User: The target is the NIF system FeS cluster assembly NifU C-terminal domain-containing protein.

Target sequence: MALYDDVKNVIDKLRPFLQRDGGDCELVAVEDGIVKVRLVGACGSCPGATMTLKNGIERALKEELPGQIVEVQQVR

Starting minibinder: SSSPSDADLFELYDEGERLLKRLADENGLDEDDLDSLQSRFFTFYLLLIIRYQKQGSPDAPRRIAAEMRAFIEREVAKAKASR

Co-folded model of the target and the binder:
């Protein structure tokens, strides 16, 4: 099973909560342990949310897929 | 099933956010402190969802609620002590 699919499964569990707040997270790529996501739709109640969300996703991925994740990067 | 549903998780999050707001108000924390605490709470809650839902813990809602409350109480206390 490719790492992309494992990462996608984790991100997909978070999407309902992001979508309730008016946002979303699209998985763009997984390359050499670098997870590239596009954060879509800013929620008005989450100022500075991009950094907080990126860090939260990164920590979650590292806990669930230990040794496989280098970092999460937001892409346009 | 043994895993919490999305509706259960939304209800737990909403309960935690209400607790956070109540404790922040009781401890005289301002809006900037509350915003910071809400961001940290959101991140912590995402980690709990992934940990317990993916592992299939049979009492995950109870454990999530307990860890959530403990986190909130600690963070409010730390924010107050920093004032």
């Amino acid at each position: 099973m490719a790492l992309y699919d494992d990462v996608k499964n984790v991100i997909d569990k978070l999407r309902p909560f992001l979508q309730r707040d008016g946002g979303d997270c699209e998985l763009v790529a997984v390359e050499d342990g670098i997870v590239k996501v596009r954060l879509v739709g800013a929620c008005g109640s989450c100022p500075g949310a991009t950094m907080t969300l990126k860090n939260g996703i990164e920590r979650a991925l590292k806990e669930e897929l230990p040794g496989q994740i280098v970092e999460v990067q937001q892409v346009r | 099933s043994s895993s919490p549903s999305d509706a259960d998780l939304f209800e737990l999050y909403d309960e935690g956010e209400r607790l956070l707001k109540r404790l922040a108000d009781e401890n005289g924390l301002d809006e900037d402190d509350l915003d910071s605490l809400q961001s940290r709470f959101f991140t912590f809650y995402l980690l709990l969802i992934i940990r317990y839902q993916k592992q299939g813990s049979p009492d995950a809602p109870r454990r999530i609620a307990a860890e959530m409350r403990a986190f909130i109480e600690r963070e409010v206390a730390k924010a107050k002590a920093s004032r």

Advisor: All structures and outcomes here are computational predictions, assessed where the two proteins meet.

User: With the starting binder as the template, what do L to V at position 9, Y to Q at position 13 and I to V at position 50 do?

Advisor: L9 rests on target F17, Y13 grazes target R20, and I50 contacts target V10, L14 and E64. The design performs about level in silico, so the template stays. V9 keeps F17, Q13 hydrogen-bonds to R20, and V50 trades V10 for target A60. Gains and losses may cancel.

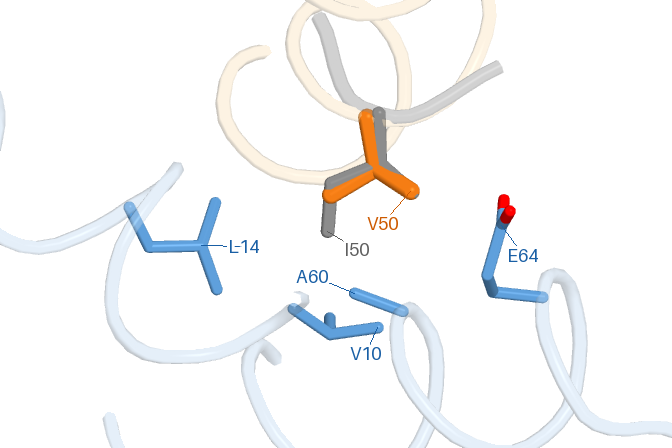
I to V at position 50 beside target V10, L14, A60 and E64, with the old side chain gray, the new one orange and target residues blue. Each close-up shows one of several predicted models, with close polar atoms joined by dashes; the text goes by what most predictions agree on, which may be fewer bonds.

User: What about L to F at position 47, I to Y at position 50, R to Y at position 51 and K to H at position 54?

Advisor: L47 lies against target R59 and A60, I50 against V10, L14 and E64, and K54 against E64, while R51 pairs with target E63. This design underperforms in silico, with no reliable binding pose. The rings may crowd the interface, and losing R51's charge could add to the cost.

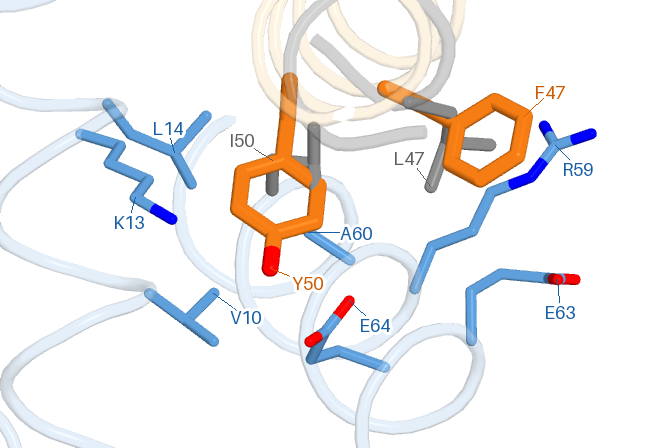
I to Y at position 50 and L to F at position 47, near target L14, R59, A60 and E64.

User: And D to E at position 14?

Advisor: Binder D14 forms a salt bridge with target R20. The variant underperforms in silico, and its placement is uncertain. Since the charge is unchanged, the longer side chain may suit the bridge's geometry less well.

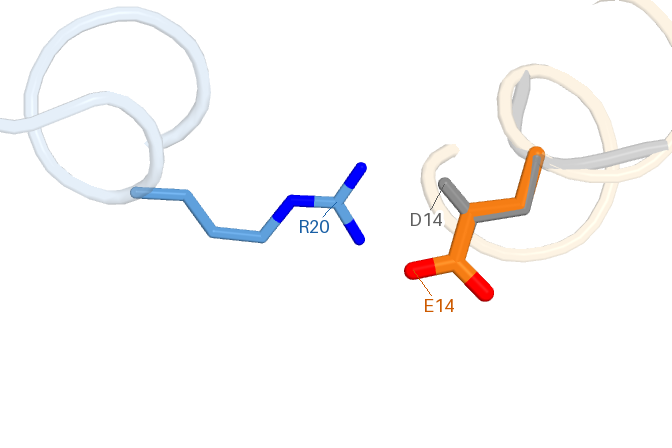
D to E at position 14 near target R20, with the variant overlaid on the earlier pose.

User: How does F to M at position 42 fare?

Advisor: F42 sits against target L18. In silico, methionine underperforms, leaving no dependable pose. A flexible chain probably supports this hydrophobic contact less well than a rigid ring.

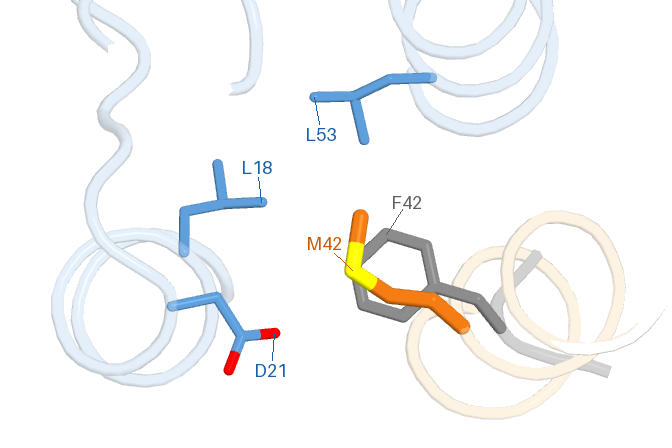
F to M at position 42, near target L18, D21 and L53.

User: What happens with L to I at position 9, L to Q at position 47 and R to E at position 51?

Advisor: L9 touches target F17, L47 touches R59 and A60, and R51 bridges to E63. Together the substitutions underperform in silico, and the complex is not confidently modelled. E51 could repel E63, and Q47 removes a hydrophobic side chain, but neither is tested alone.

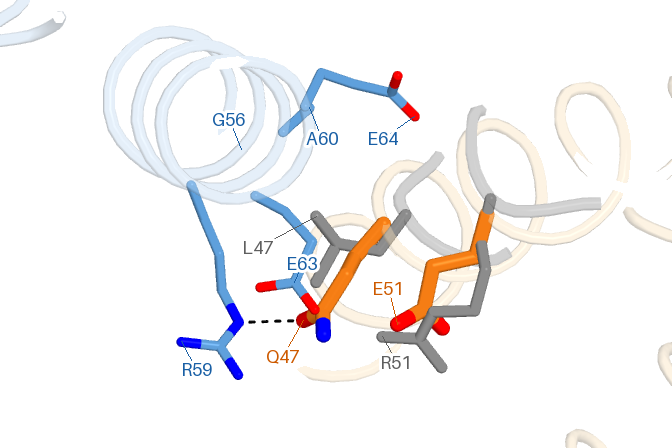
L to Q at position 47 and R to E at position 51, near target R59, A60 and E63.

User: Consider L to F at position 9, Y to M at position 13 and L to A at position 46.

Advisor: L9 meets target F17, Y13 brushes R20, and binder L46 meets target L14. The result underperforms in silico, without a trustworthy pose. Alanine may leave a gap beside L14, though the other substitutions could contribute.

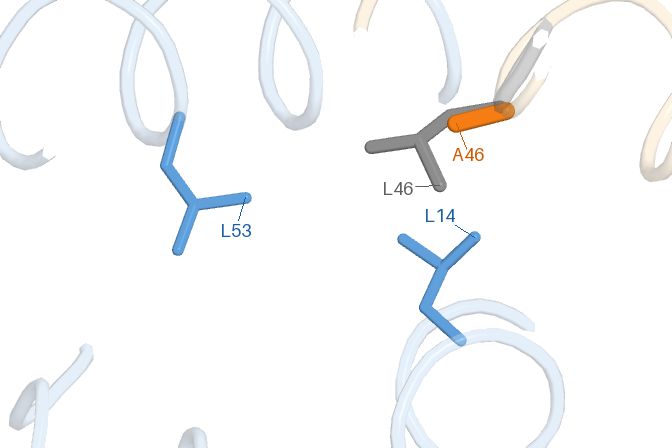
L to A at position 46 near target L14 and L53, with the variant overlaid on the earlier pose.

User: What of F to S at position 10, L to E at position 46 and I to M at position 50?

Advisor: F10 covers target P16, F17 and R20, L46 touches L14, and I50 touches V10, L14 and E64. This combination underperforms in silico and yields no convincing pose. Removing a ring and putting a charge against a leucine are both plausible costs.

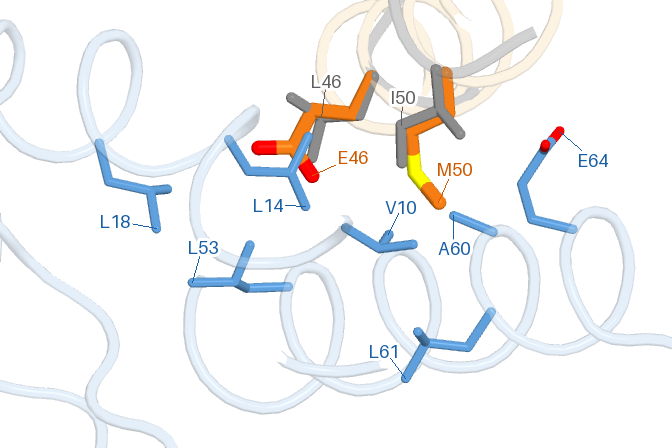
I to M at position 50 and L to E at position 46 near target V10, L14 and L53, overlaid on the earlier pose.

User: How about Y to R at position 13, R to E at position 40 and T to A at position 43?

Advisor: Y13 only skims target R20, R40 has no consistent contact, and T43 skims target T52 and G56. The design outperforms the template by a wide margin in silico and replaces it. R13 forms a salt bridge with target D21, despite lying near positive R20. E40 and A43 settle on T52, while binder S39 gains target A49 and I50 gains target K13. The small alanine may let the helices approach more closely, but the substitutions share the credit.

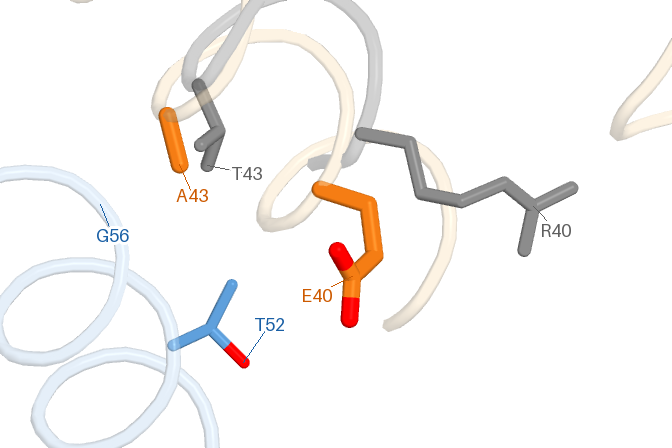
T to A at position 43 and R to E at position 40, near target T52 and G56.

User: On that template, what do L to F at position 9, A to K at position 43 and I to V at position 49 do?

Advisor: L9 and I49 both contact target F17, and A43 contacts T52. They underperform in silico as a set. F9 and V49 keep F17, but K43 moves to target N55 and G56, close to the like charge of R59. Binder S39, E40 and F42 lose their contacts with A49, T52 and L18, suggesting that lysine displaces this stretch of helix.

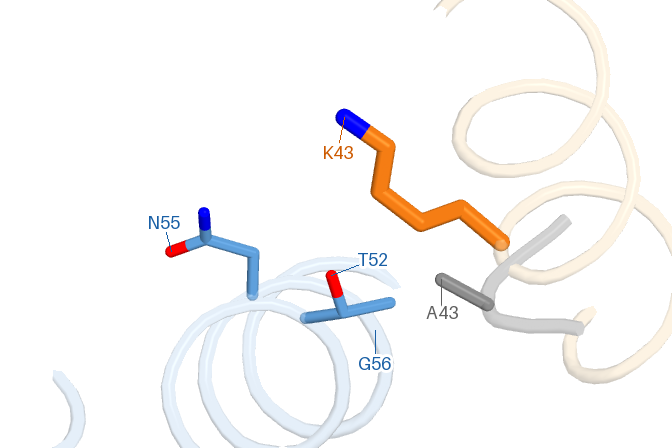
A to K at position 43, near target T52, N55 and G56.

User: And L to F at position 46 alone?

Advisor: L46 nestles against target L14. Phenylalanine underperforms badly in silico. It reaches target L14, L18, G56 and I57, yet binder S39, E40 and F42 come away from A49, T52 and L18. The ring seems to act as a wedge, gaining contacts at its neighbours' expense.

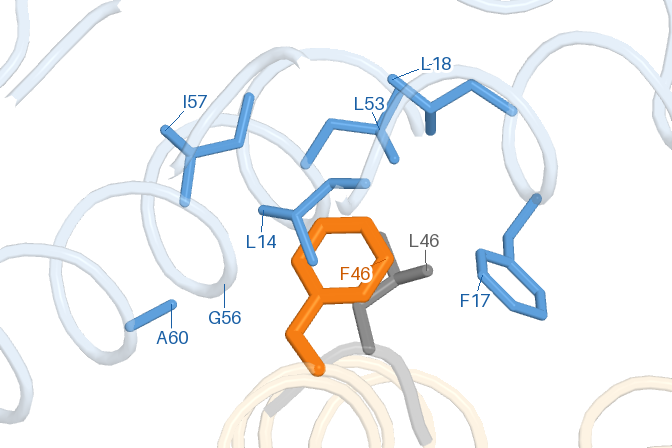
L to F at position 46, among target L14, L18, G56 and I57.

User: What about L to Y at position 9, L to Y at position 46, I to V at position 50 and K to E at position 54?

Advisor: L9 touches target F17, L46 touches L14, and I50 spans V10, K13, L14, A60 and E64. K54 now has no stable partner. In silico the design underperforms heavily, and no reliable pose emerges. Y46 is a likely contributor, given the result with phenylalanine.

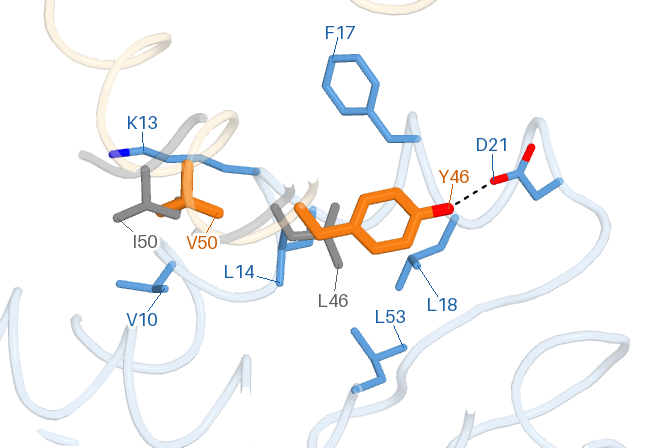
I to V at position 50 and L to Y at position 46, near target V10, L14 and L18.

User: What does F to L at position 10 do?

Advisor: F10 leans on target F17 and R20. Leucine underperforms by a large margin in silico. It keeps both partners, and binder E40 gains a salt bridge to target R59, but the contacts of S39, E40 and F42 with A49, T52 and L18 disappear. The ring may help set the whole binder's orientation.

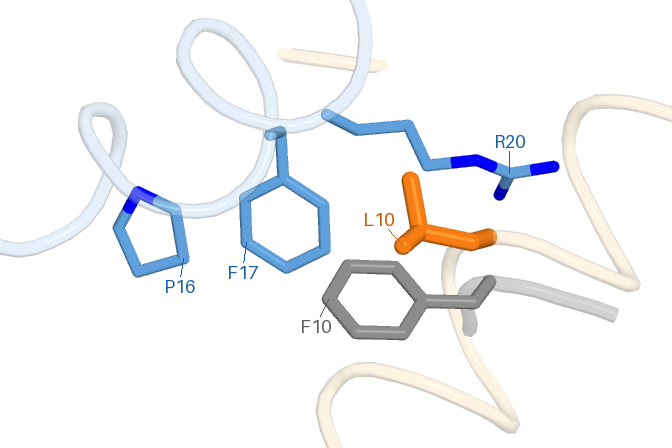
F to L at position 10, near target P16, F17 and R20.

User: And R to E at position 13?

Advisor: Binder R13 pairs with target D21 while sitting near R20. The reversal outperforms in silico and becomes the template. E13 pairs with R20 and now faces the like charge of D21. Binder D6 and F42 gain target F17, which Y45 loses, and F42 also reaches D21. Either charge finds a partner, so the advantage may come from repacking.

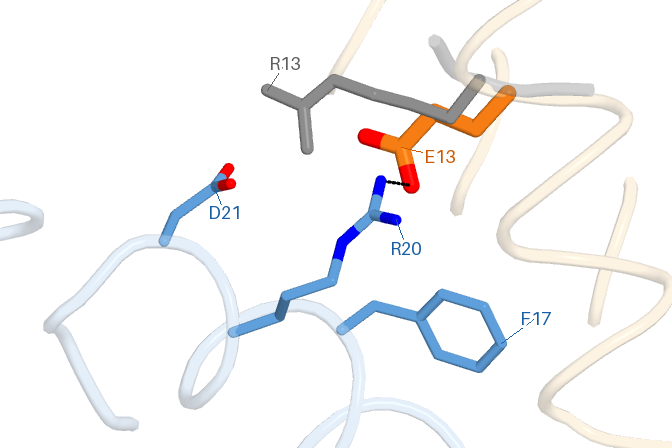
R to E at position 13, near target F17, R20 and D21.

User: What about D to Q at position 6, E to R at position 13, Q to D at position 53 and M to L at position 68?

Advisor: D6 touches target F17 and E13 bridges to R20, while Q53 and M68 make no lasting target contact. This design outperforms in silico and is carried forward as the template. Q6 keeps F17, R13 returns to D21, and D53 forms a salt bridge with target K13. L68 stays off the interface. Binder Y45 regains F17 and I49 gains target L14, while F42 gives up F17 and D21, and F10 loses P16. Since arginine alone does less well than glutamate at 13, the gain probably involves the other substitutions, perhaps D53.

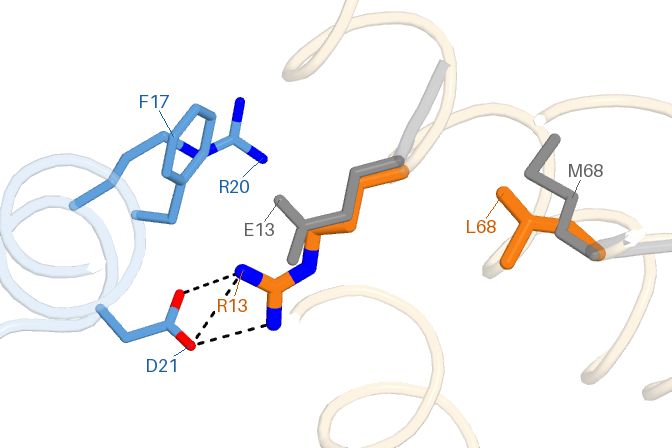
E to R at position 13 and M to L at position 68, with target F17, R20 and D21.

User: How does Q to D at position 55 fare?

Advisor: Binder Q55 is a loop residue with no regular target contact. Performance in silico is essentially unchanged, and the template stays. D55 finds no partner either, which probably explains the tie.

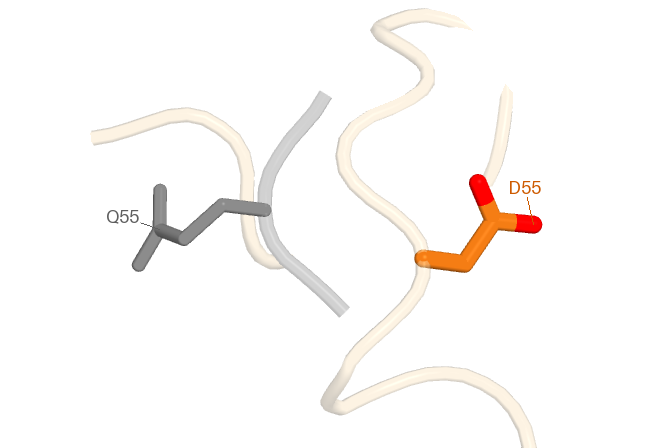
Q to D at position 55, with the old binder overlaid on the new pose and no target residue close enough to draw.

User: And N to E at position 27?

Advisor: N27, on the binder's first helix, has no steady partner on the target. The design roughly matches the template in silico and is not adopted. E27 also appears too distant to matter.

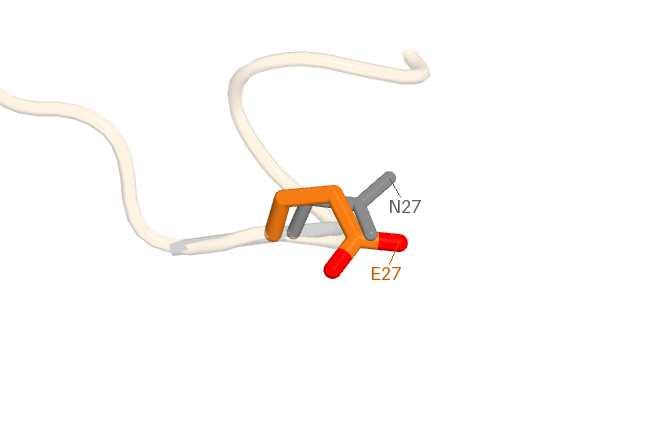
N to E at position 27, with no target residue close enough to draw.

User: What do L to I at position 47, Y to V at position 52 and G to P at position 56 do?

Advisor: L47 contacts target R59, A60 and E63, while binder Y52 and G56 have no persistent target contacts. The trio underperforms severely in silico. I47 keeps the same partners, and V52 and P56 gain none. Elsewhere, Q6 loses F17, S39 swaps its packing for a hydrogen bond to T52, and E40 bridges to R59. These contacts do not explain so large a drop, though β-branched residues in the helix and proline in the loop could strain the binder.

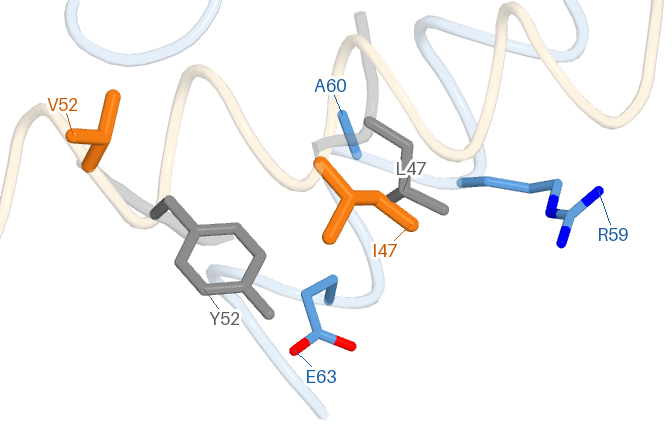
L to I at position 47 and Y to V at position 52, with target R59, A60 and E63.

User: What about Q to N at position 6, F to M at position 10, A to S at position 43 and R to F at position 51?

Advisor: Q6 touches target F17, F10 touches F17 and R20, A43 touches T52, and R51 pairs with E63 near R59. In silico, this design greatly underperforms. N6 and M10 keep those partners, M10 adding P16 and a backbone hydrogen bond to R20. S43 hydrogen-bonds to the backbone of target G56, but F51 hardly reaches E63, and binder S39, E40 and I49 lose A49, T52 and L14. The hydrogen bonds apparently cannot offset the lost ring at 10, salt bridge and packing.

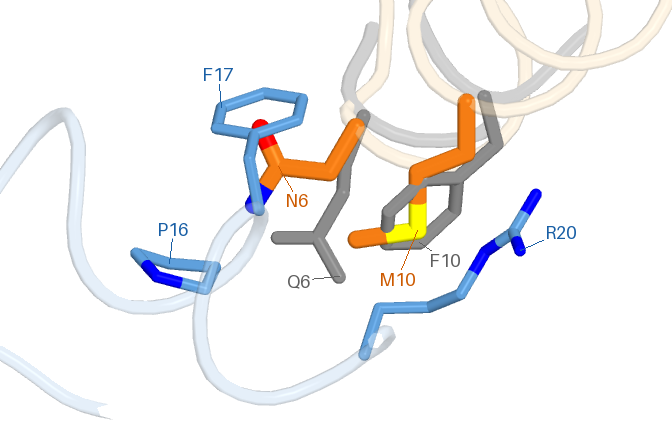
F to M at position 10 and Q to N at position 6, near target P16, F17 and R20.

User: Which design is best overall?

Advisor: The template carrying Q6, R13, E40, A43, D53 and L68 far outperforms the starting binder in silico, with a confidently predicted interface.

Its sequence is: SSSPSQADLFELRDEGERLLKRLADENGLDEDDLDSLQSEFFAFYLLLIIRYDKQGSPDAPRRIAAELRAFIEREVAKAKASR

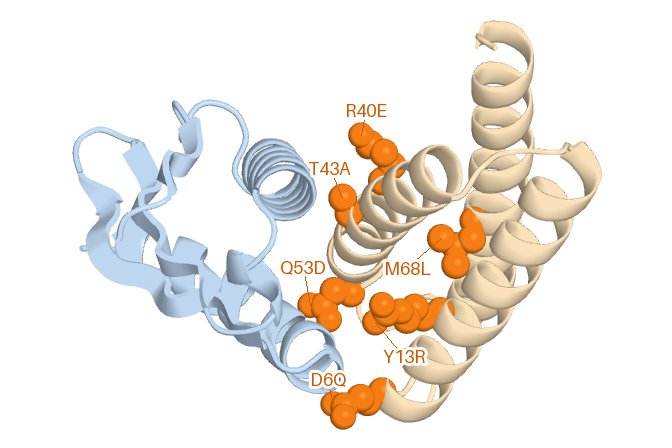
The whole final complex, with the target pale blue, the binder pale orange and side chains that differ from the start as orange spheres.

User: What does this target want from a binder?

Advisor: The predictions favor closely fitted hydrophobic side chains over target L14, F17 and L18. Single substitutions support phenylalanine at binder positions 10 and 42, and leucine over a ring at 46. L9, Y45, L47, I49 and I50 extend that surface, and a small residue at 43 appears to suit target T52.

Around the rim, they favor complementary charges: binder D14 for target R20, R51 for E63 and D53 for K13, the last two supported only by combined substitutions. Position 13 can take either charge, pairing with R20 or D21.

The models argue against extra bulk at 43 or 46, smaller or more flexible residues at 10 and 42, and a longer acid at 14. New contacts are a poor guide when they come with lost packing around target A49, T52 and L18.